Engineer: The target is a SPOR domain-containing protein from Brevundimonas, possibly just one domain of it: PAREPARTAARAPAGRWAVQVGAFRDEKVANDWLTELNRRFRTQFAAAERNVQTAGDWYRSRFTGLTETGAKSACEALAERRVTCMVIGPD
The starting binder is an antibody Fv: VH: EVQLQQSGVELVRAGSSVKMSCKASGYTFTNSESNWVKQRPGQGLEWIGYNYPGNGNIAYNEKFKGKTTLTVDKSSSTAYMQLRSLTSEDSAVYFCARQNKNMTPGYLDYWGQGTTLTVSS VL: DIQMTQIPSSLSASLGDRVSISCRASQDVYNLLNWYQQKPDGTIKLLIYFTRLLQSGVPSRFSGSGSGTDYSLTISNLEQEDIATYFCQQSESNIWTFGGGTKLEIK

In silico complex, binder last:
């Protein structure tokens, strides 16, 4: 029968946390912003996915797939450079 | 409607200090940075620094650190800039301008009308 | 500090013309490049932020473009009200800097 699951195989996906770094009325701009921030803050976002979330009239620029600690430290780094950053928890 | 109303013209003697004001209306004062910009006659624009009443952060362009003090009064939604030890090099128009912290990237979306400072010897 | 170089420093053009103003940064500013208009009475308004986004109320004859270190502002169908000095500004660094300005006159 099945052997005991490997400890690493039961690990949840790396992150359910995200950061929102902008909101724009133009989808291309929302994506461009993520591209520029990913280039500039590579360490903070290396393991993140870039997503643009539609919310009403807005396109929200988000880095997803972060751990709680990763999201909070990313926003700290962005705040040092006066870049807007909002931590978004799971849900 | 967002408005930034600056205090009036200042004519002051060299060596003295001046404090000018920038009264904000039409937005939540604590959600925006109040920035200050200098323009000498016929010259370009120099960023002086900002004060963010939302968390109390203040930063200065290094060129202005010994010259300027930035303060705010949250109850009156007013930002202040004090210039000390005035010289003729301080004669300029000084603008306050807003950066809305709810929007990125950084930019100065509304500007006051400017305060003209003339320093006489 | 990031040096911002605007060319030309002054410009004379006719009503209805299309003009462009160049702004070069001494290093990459990651599209964090804004344009401001200063009218002859001294008042300043934001025109364009993040390289190409128009501020509310700005006519569509204004446009911006560029990336990296090289940016431009283009004004199509020049009107009398466009007499002004135009400034670029980078917001990438902790010390924000402006270009030297371009004074536009209409002959």
């Amino acid at each position: 029968p099945a052997r005991e699951p490997a400890r690493t195989a039961a690990r949840a996906p790396a992150g359910r946390w995200a950061v929102q770094v902008g909101a724009f009325r133009d989808e291309k701009v929302a994506n461009d912003w993520l591209t520029e921030l990913n280039r500039r803050f590579r360490t903070q976002f290396a393991a993140a996915e870039r997503n643009v979330q539609t919310a009403g009239d807005w396109y929200r620029s988000r880095f997803t797939g972060l751990t709680e600690t990763g999201a909070k430290s990313a926003c700290e780094a962005l705040a040092e450079r006066r870049v807007t950053c909002m931590v978004i928890g799971p849900d | 409607e967002v408005q930034l109303q600056q205090s009036g013209v200042e004519l002051v003697r060299a060596g003295s200090s001046v404090k000018m004001s920038c009264k904000a209306s039409g937005y939540t004062f604590t959600n925006s940075e109040s920035n200050w910009v200098k323009q000498r006659p016929g010259q370009g624009l120099e960023w002086i620094g900002y004060n963010y009443p939302g968390n109390g952060n203040i930063a200065y362009n290094e060129k202005f650190k010994g010259k300027t003090t930035l303060t705010v009064d949250k109850s009156s939604s007013t930002a202040y800039m004090q210039l000390r030890s005035l010289t003729s090099e301080d004669s300029a128009v000084y603008f306050c301008a807003r950066q809305n912290k709810n929007m990125t990237p950084g930019y100065l979306d509304y500007w006051g009308q400017g305060t003209t400072l003339t320093v006489s010897s | 500090d990031i040096q911002m170089t605007q060319i030309p420093s002054s410009l004379s053009a006719s009503l209805g013309d299309r003009v462009s103003i160049s702004c070069r940064a001494s290093q990459d500013v990651y599209n964090l490049l804004n344009w401001y208009q200063q009218k002859p009475d001294g008042t300043i308004k934001l025109l364009i932020y993040f390289t190409r986004l128009l501020q509310s109320g700005v006519p569509s004859r204004f446009s911006g473009s560029g990336s990296g270190t090289d940016y431009s502002l283009t004004i199509s169908n020049l009107e009398q009200e466009d007499i002004a000095t135009y400034f670029c500004q980078q917001s990438e660094s902790n010390i924000w800097t402006f270009g030297g300005g371009t004074k536009l006159e209409i002959k």
Where does it sit?

Analyst: Against helical residues including Val29, Asp32, Trp33, Glu36, Arg39 and Arg40, and a nearby stretch from Arg81 to Thr84. Target residues carry no prefix, while H: and L: mark the binder's heavy and light chains, each numbered sequentially. All structures are modelled, and each swap's effect is judged from the predicted interface rather than measured.

Engineer: L:Ser93, in CDR-L3, only grazes Arg81. What does aspartate do in its place?

Analyst: The prediction is essentially level, so serine stays. Aspartate also just brushes Arg81, forming no salt bridge. An opposite charge apparently offers little at that distance.

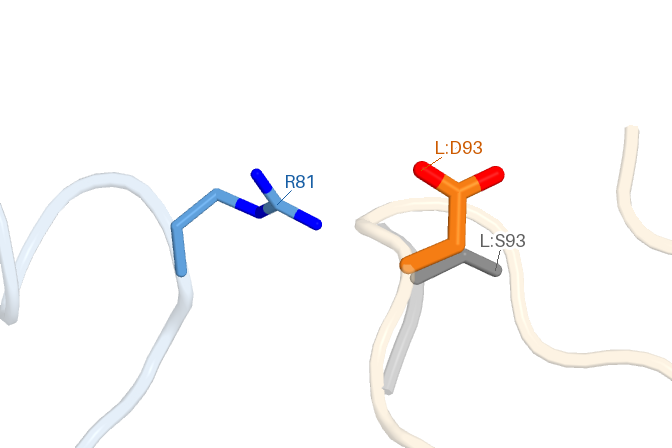
Aspartate (orange) in place of L:Ser93 (gray), with the target's Arg81 (blue). The close-ups each come from a single predicted structure, whose polar contacts are dashed; the text follows the consensus of the predictions, so the two can differ.

Engineer: And aspartate in place of L:Asn31, which rests against Glu36 from CDR-L1?

Analyst: It comes out behind in the prediction, with no reliable pose. Putting an acid beside another acid probably causes repulsion that the neutral amide avoids.

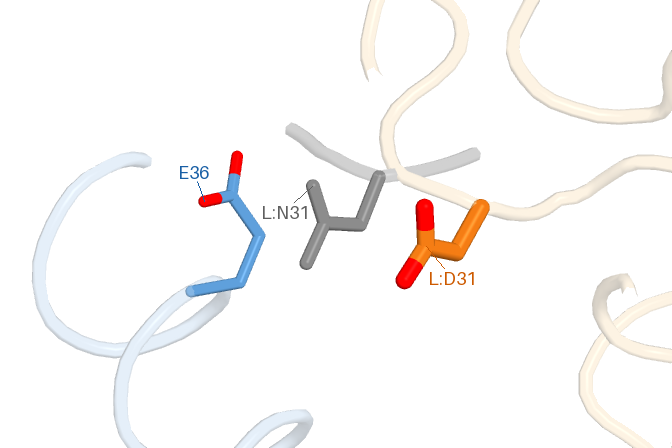
Aspartate in place of L:Asn31, with Glu36.

Engineer: H:Pro105, in CDR-H3, lies against Phe24 and Trp33. What about arginine there?

Analyst: Predicted affinity falls sharply, and the model cannot place the binder with confidence. A long, charged side chain likely suits this aromatic patch poorly, and the loop also loses proline's rigidity.

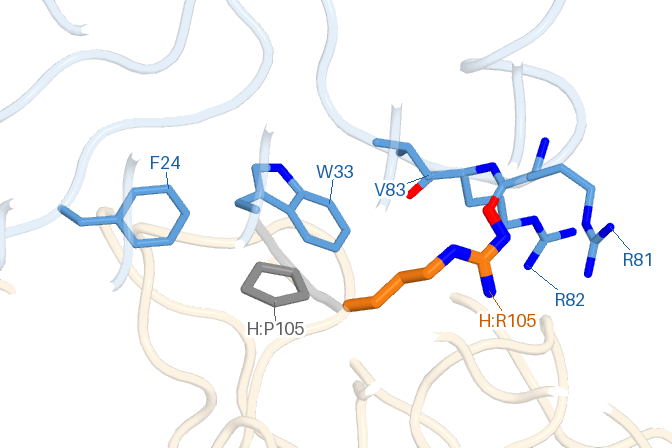
Arginine in place of H:Pro105, with Phe24, Trp33, Arg81, Arg82 and Val83.

Engineer: L:Asp28, in CDR-L1, makes a salt bridge with Arg39. Suppose it becomes glutamate?

Analyst: That design is less likely to bind, by the model, and its pose is uncertain. The charge is unchanged, so the extra length may put the carboxylate in an awkward position.

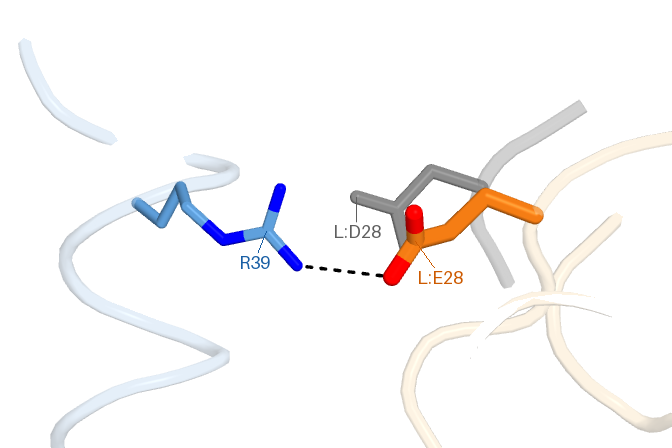
Glutamate in place of L:Asp28, with Arg39.

Engineer: How about glutamine in place of H:Lys101, whose backbone hydrogen-bonds to Thr84 from CDR-H3?

Analyst: Predicted affinity falls, and no dependable pose emerges. Glutamine has the same backbone, so that bond doesn't explain the result.

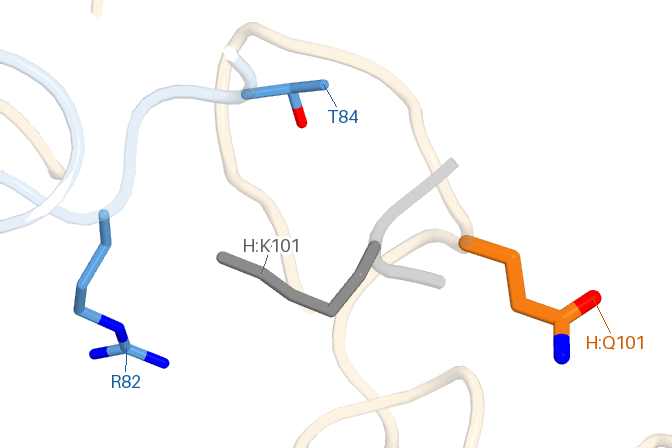
Glutamine in place of H:Lys101, with Arg82 and Thr84.

Engineer: L:Leu32, in CDR-L1, touches Trp33. How does methionine compare?

Analyst: It comes out behind in the prediction, leaving the binder's placement unclear. Both are hydrophobic, but branched leucine may fit the tryptophan better than a flexible, unbranched chain.

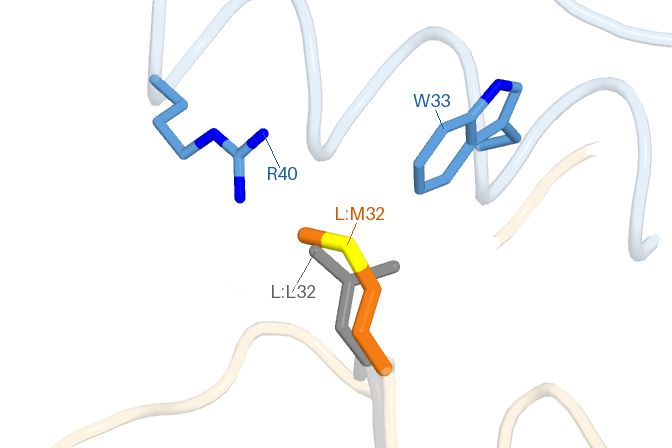
Methionine in place of L:Leu32, with Trp33 and Arg40.

Engineer: H:Thr104, in CDR-H3, contacts Trp33 and hydrogen-bonds to Thr84 and the backbone of Val21. What if it is proline?

Analyst: Predicted affinity barely moves, and the working design keeps threonine. Proline gives up the hydrogen bonds and settles against Phe24 and Trp33, while L:Phe50 trades Val29 for Glu36. The gains and losses seem to cancel.

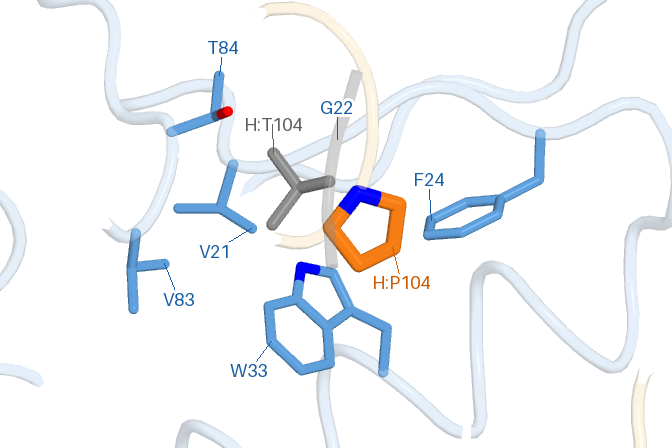
Proline in place of H:Thr104, with Val21, Gly22, Phe24, Trp33, Val83 and Thr84.

Engineer: L:Phe50, in CDR-L2, covers Val29, Asp32 and Trp33. What happens with tyrosine?

Analyst: The binder is less likely to bind, by the model, and has no trustworthy pose. The only addition is a hydroxyl, which may lack room or a hydrogen-bond partner.

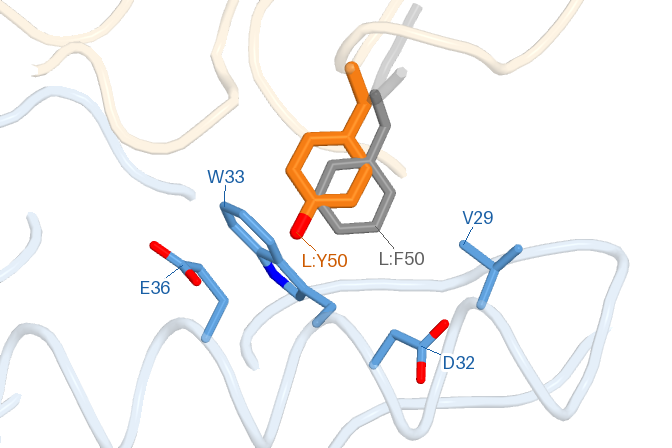
Tyrosine in place of L:Phe50, with Val29, Asp32, Trp33 and Glu36.

Engineer: In the same loop, L:Arg52 forms a salt bridge with Asp32 and sits near Lys28. What about tyrosine in its place?

Analyst: It comes out far ahead in the prediction and becomes the working design. Tyrosine hydrogen-bonds to Asp32 and lays its ring on Val29. It probably helps by keeping a polar link and adding packing while removing a positive charge beside Lys28. Elsewhere, L:Leu32 reaches Arg40, and the heavy chain loses some contact with Phe24, Arg82 and Thr84.

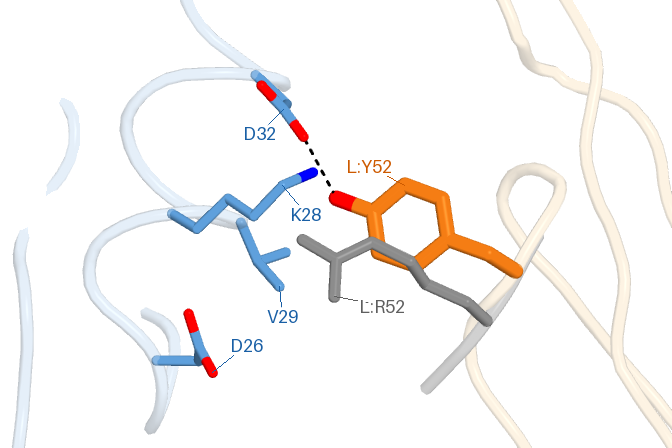
Tyrosine in place of L:Arg52, with Asp26, Lys28, Val29 and Asp32.

Engineer: With L:Tyr52 present, L:Phe50 touches Asp32, Trp33 and Glu36. How does tyrosine in place of L:Phe50 fare in this setting?

Analyst: Predicted affinity falls steeply, again without a convincing pose. The hydroxyl seems unwelcome whichever residue occupies L:52.

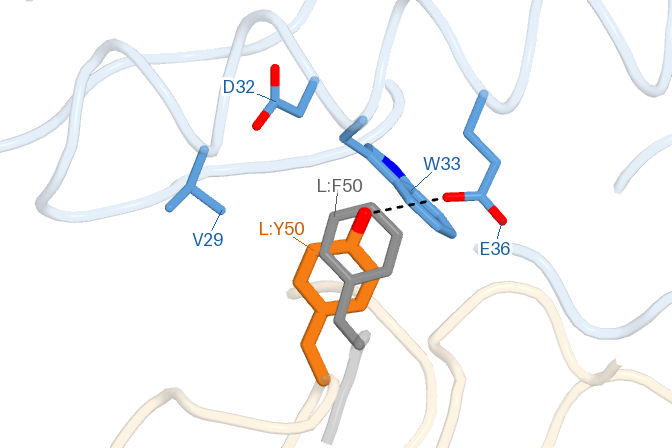
Tyrosine in place of L:Phe50 in the L:Tyr52 design, with Val29, Asp32, Trp33 and Glu36.

Engineer: And tryptophan in place of L:Phe50, facing those same residues?

Analyst: That lands far behind in the prediction. Tryptophan still touches Asp32, Trp33 and Glu36, so the contacts don't account for the drop. Taken with tyrosine, it suggests a space suited to a plain phenyl ring, with nothing larger or more polar.

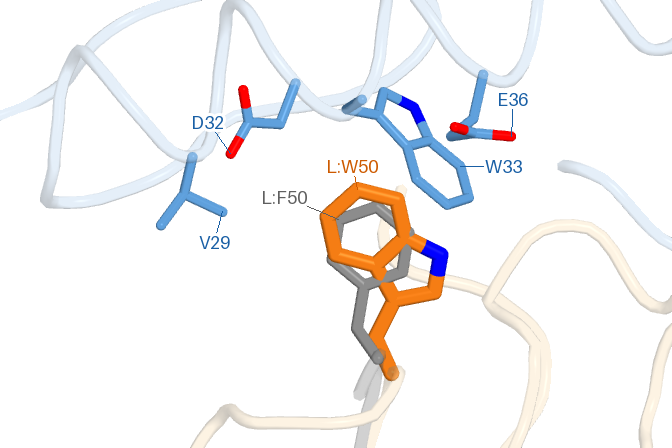
Tryptophan in place of L:Phe50, with Val29, Asp32, Trp33 and Glu36.

Engineer: L:Leu53, also in CDR-L2, leans on Val29. What does phenylalanine do there?

Analyst: It makes the design much less likely to bind, by the model. The ring still meets Val29, and H:Pro105 regains Phe24, but H:Thr104 loses Trp33. The bulk may shift the binder's seating, though these small changes hardly explain so large a fall.

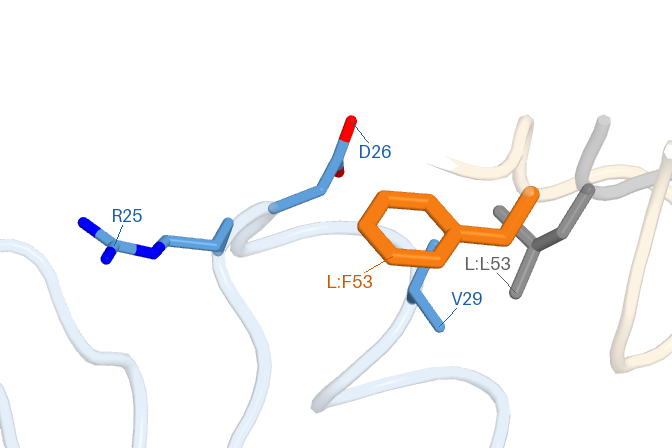
Phenylalanine in place of L:Leu53, with Arg25, Asp26 and Val29.

Engineer: H:Tyr50, in CDR-H2, lies against Arg82. What about aspartate?

Analyst: The prediction is about even, so tyrosine stays. Aspartate forms a salt bridge with Arg82; meanwhile H:Pro105 picks up Phe24 and L:Leu32 loses Arg40. The charge pair is perhaps worth roughly the ring packing it replaces, especially as H:Glu33 already pairs with that arginine in the starting design.

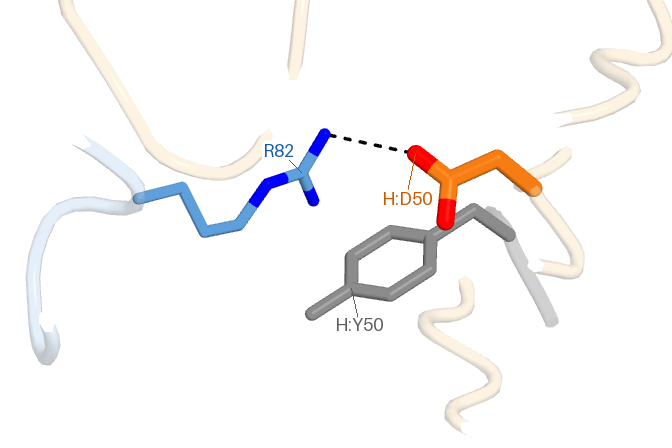
Aspartate in place of H:Tyr50, with Arg82.

Engineer: H:Asn102, in CDR-H3, has no consistent contact with the target. Suppose leucine takes its place?

Analyst: Predicted affinity falls. Leucine finds no steady partner either, and H:Lys101 even recovers its backbone bond to Thr84. The contacts leave this unexplained, though asparagine might support the loop's shape.

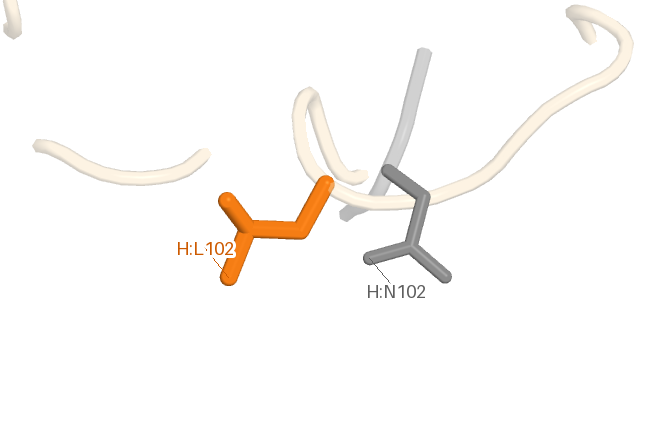
Leucine in place of H:Asn102, with no target residue near enough to draw.

Engineer: In the working design, H:Thr104 touches Trp33 and Thr84, hydrogen-bonding to the latter's side chain and backbone. What does proline in place of H:Thr104 do now?

Analyst: It comes out ahead in the prediction and is carried forward. Proline nestles against Phe24, Val29 and Trp33, and H:Met103 gains Phe24, while L:Leu32 lets go of Arg40. Nonpolar packing now seems to outweigh the lost hydrogen bonds. The earlier, level trial differed only in having arginine at L:52, so this swap's value appears to depend on its surroundings.

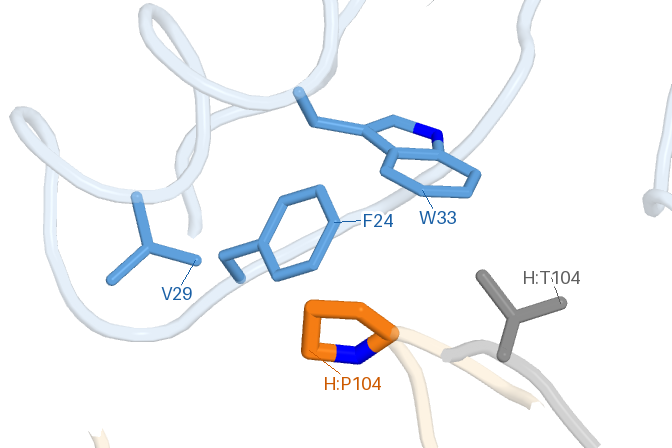
Proline in place of H:Thr104, with the old binder overlaid on the new pose, and Phe24, Val29 and Trp33.

Engineer: L:Tyr52 rests on Val29 and hydrogen-bonds to Asp32. How does leucine do instead?

Analyst: Far behind in the prediction, with no settled pose. Leucine is uncharged too, so avoiding repulsion from Lys28 is apparently not enough. The ring, its bond to Asp32, or both probably matter.

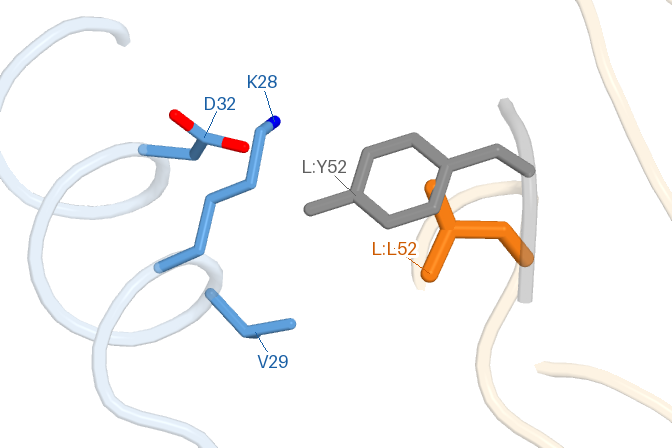
Leucine in place of L:Tyr52, with Lys28, Val29 and Asp32.

Engineer: What about serine in place of L:Asp28, the salt-bridge partner of Arg39?

Analyst: Predicted affinity falls a long way, and the pose becomes doubtful. Serine cannot make that salt bridge. Since glutamate also lost ground, the position seems to need both aspartate's charge and its short reach.

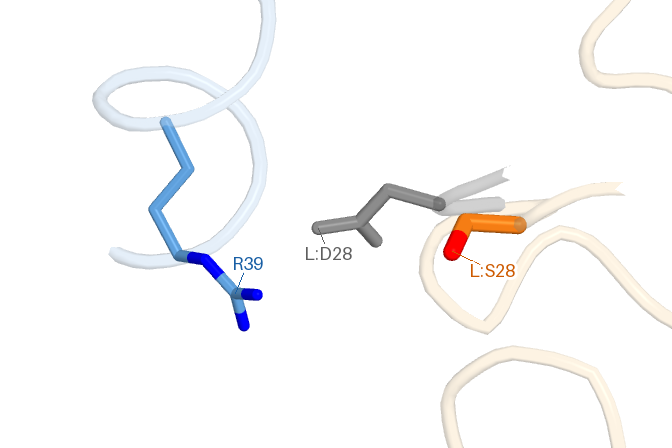
Serine in place of L:Asp28, with Arg39.

Engineer: L:Glu92, in CDR-L3, lies against Arg40 and links to both Arg40 and Arg81 through salt bridges and its own backbone hydrogen bonds. What happens with aspartate?

Analyst: The design is more likely to bind, by the model, and the swap is kept. Aspartate retains the packing and salt bridge with Arg40 and the backbone bond to Arg81, but drops the other links. Lost contacts don't explain a gain; possibly the shorter side chain holds Arg40 with less strain.

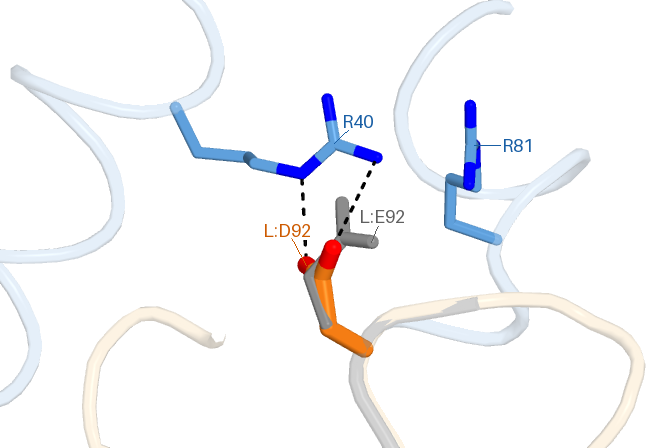
Aspartate in place of L:Glu92, with Arg40 and Arg81.

Engineer: Which design is best overall?

Analyst: The one with tyrosine in place of L:Arg52, proline in place of H:Thr104 and aspartate in place of L:Glu92. It comes out far ahead of the start in the prediction, with a confidently modelled interface.
Its sequence is: VH: EVQLQQSGVELVRAGSSVKMSCKASGYTFTNSESNWVKQRPGQGLEWIGYNYPGNGNIAYNEKFKGKTTLTVDKSSSTAYMQLRSLTSEDSAVYFCARQNKNMPPGYLDYWGQGTTLTVSS VL: DIQMTQIPSSLSASLGDRVSISCRASQDVYNLLNWYQQKPDGTIKLLIYFTYLLQSGVPSRFSGSGSGTDYSLTISNLEQEDIATYFCQQSDSNIWTFGGGTKLEIK

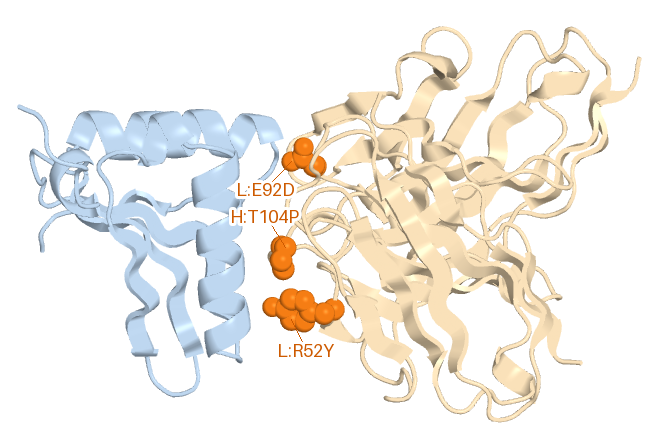
The final complex, with the target pale blue, the binder pale orange and the side chains that differ from the start as orange spheres.

Engineer: So what does this target want from a binder?

Analyst: The predictions favor nonpolar side chains of the right shape over Phe24, Val29 and Trp33: prolines at H:104 and H:105, leucines at L:32 and L:53, and phenylalanine at L:50. H:Met103 adds broad contact, though no trial varies it. At L:52 they favor tyrosine, which both covers Val29 and hydrogen-bonds to Asp32.

Around that patch, they favor short acids at L:28 and L:92, facing Arg39 and Arg40, and neutral asparagine at L:31, beside Glu36. Arg82 is held by H:Glu33, H:Gln99 and H:Tyr50, where aspartate does about as well as the tyrosine.

They argue against larger rings at L:50 and L:53, arginine on the aromatic patch or beside Lys28, an acid next to Glu36, and casual changes to H:Lys101 or H:Asn102. An added salt bridge alone is no guarantee of higher predicted affinity.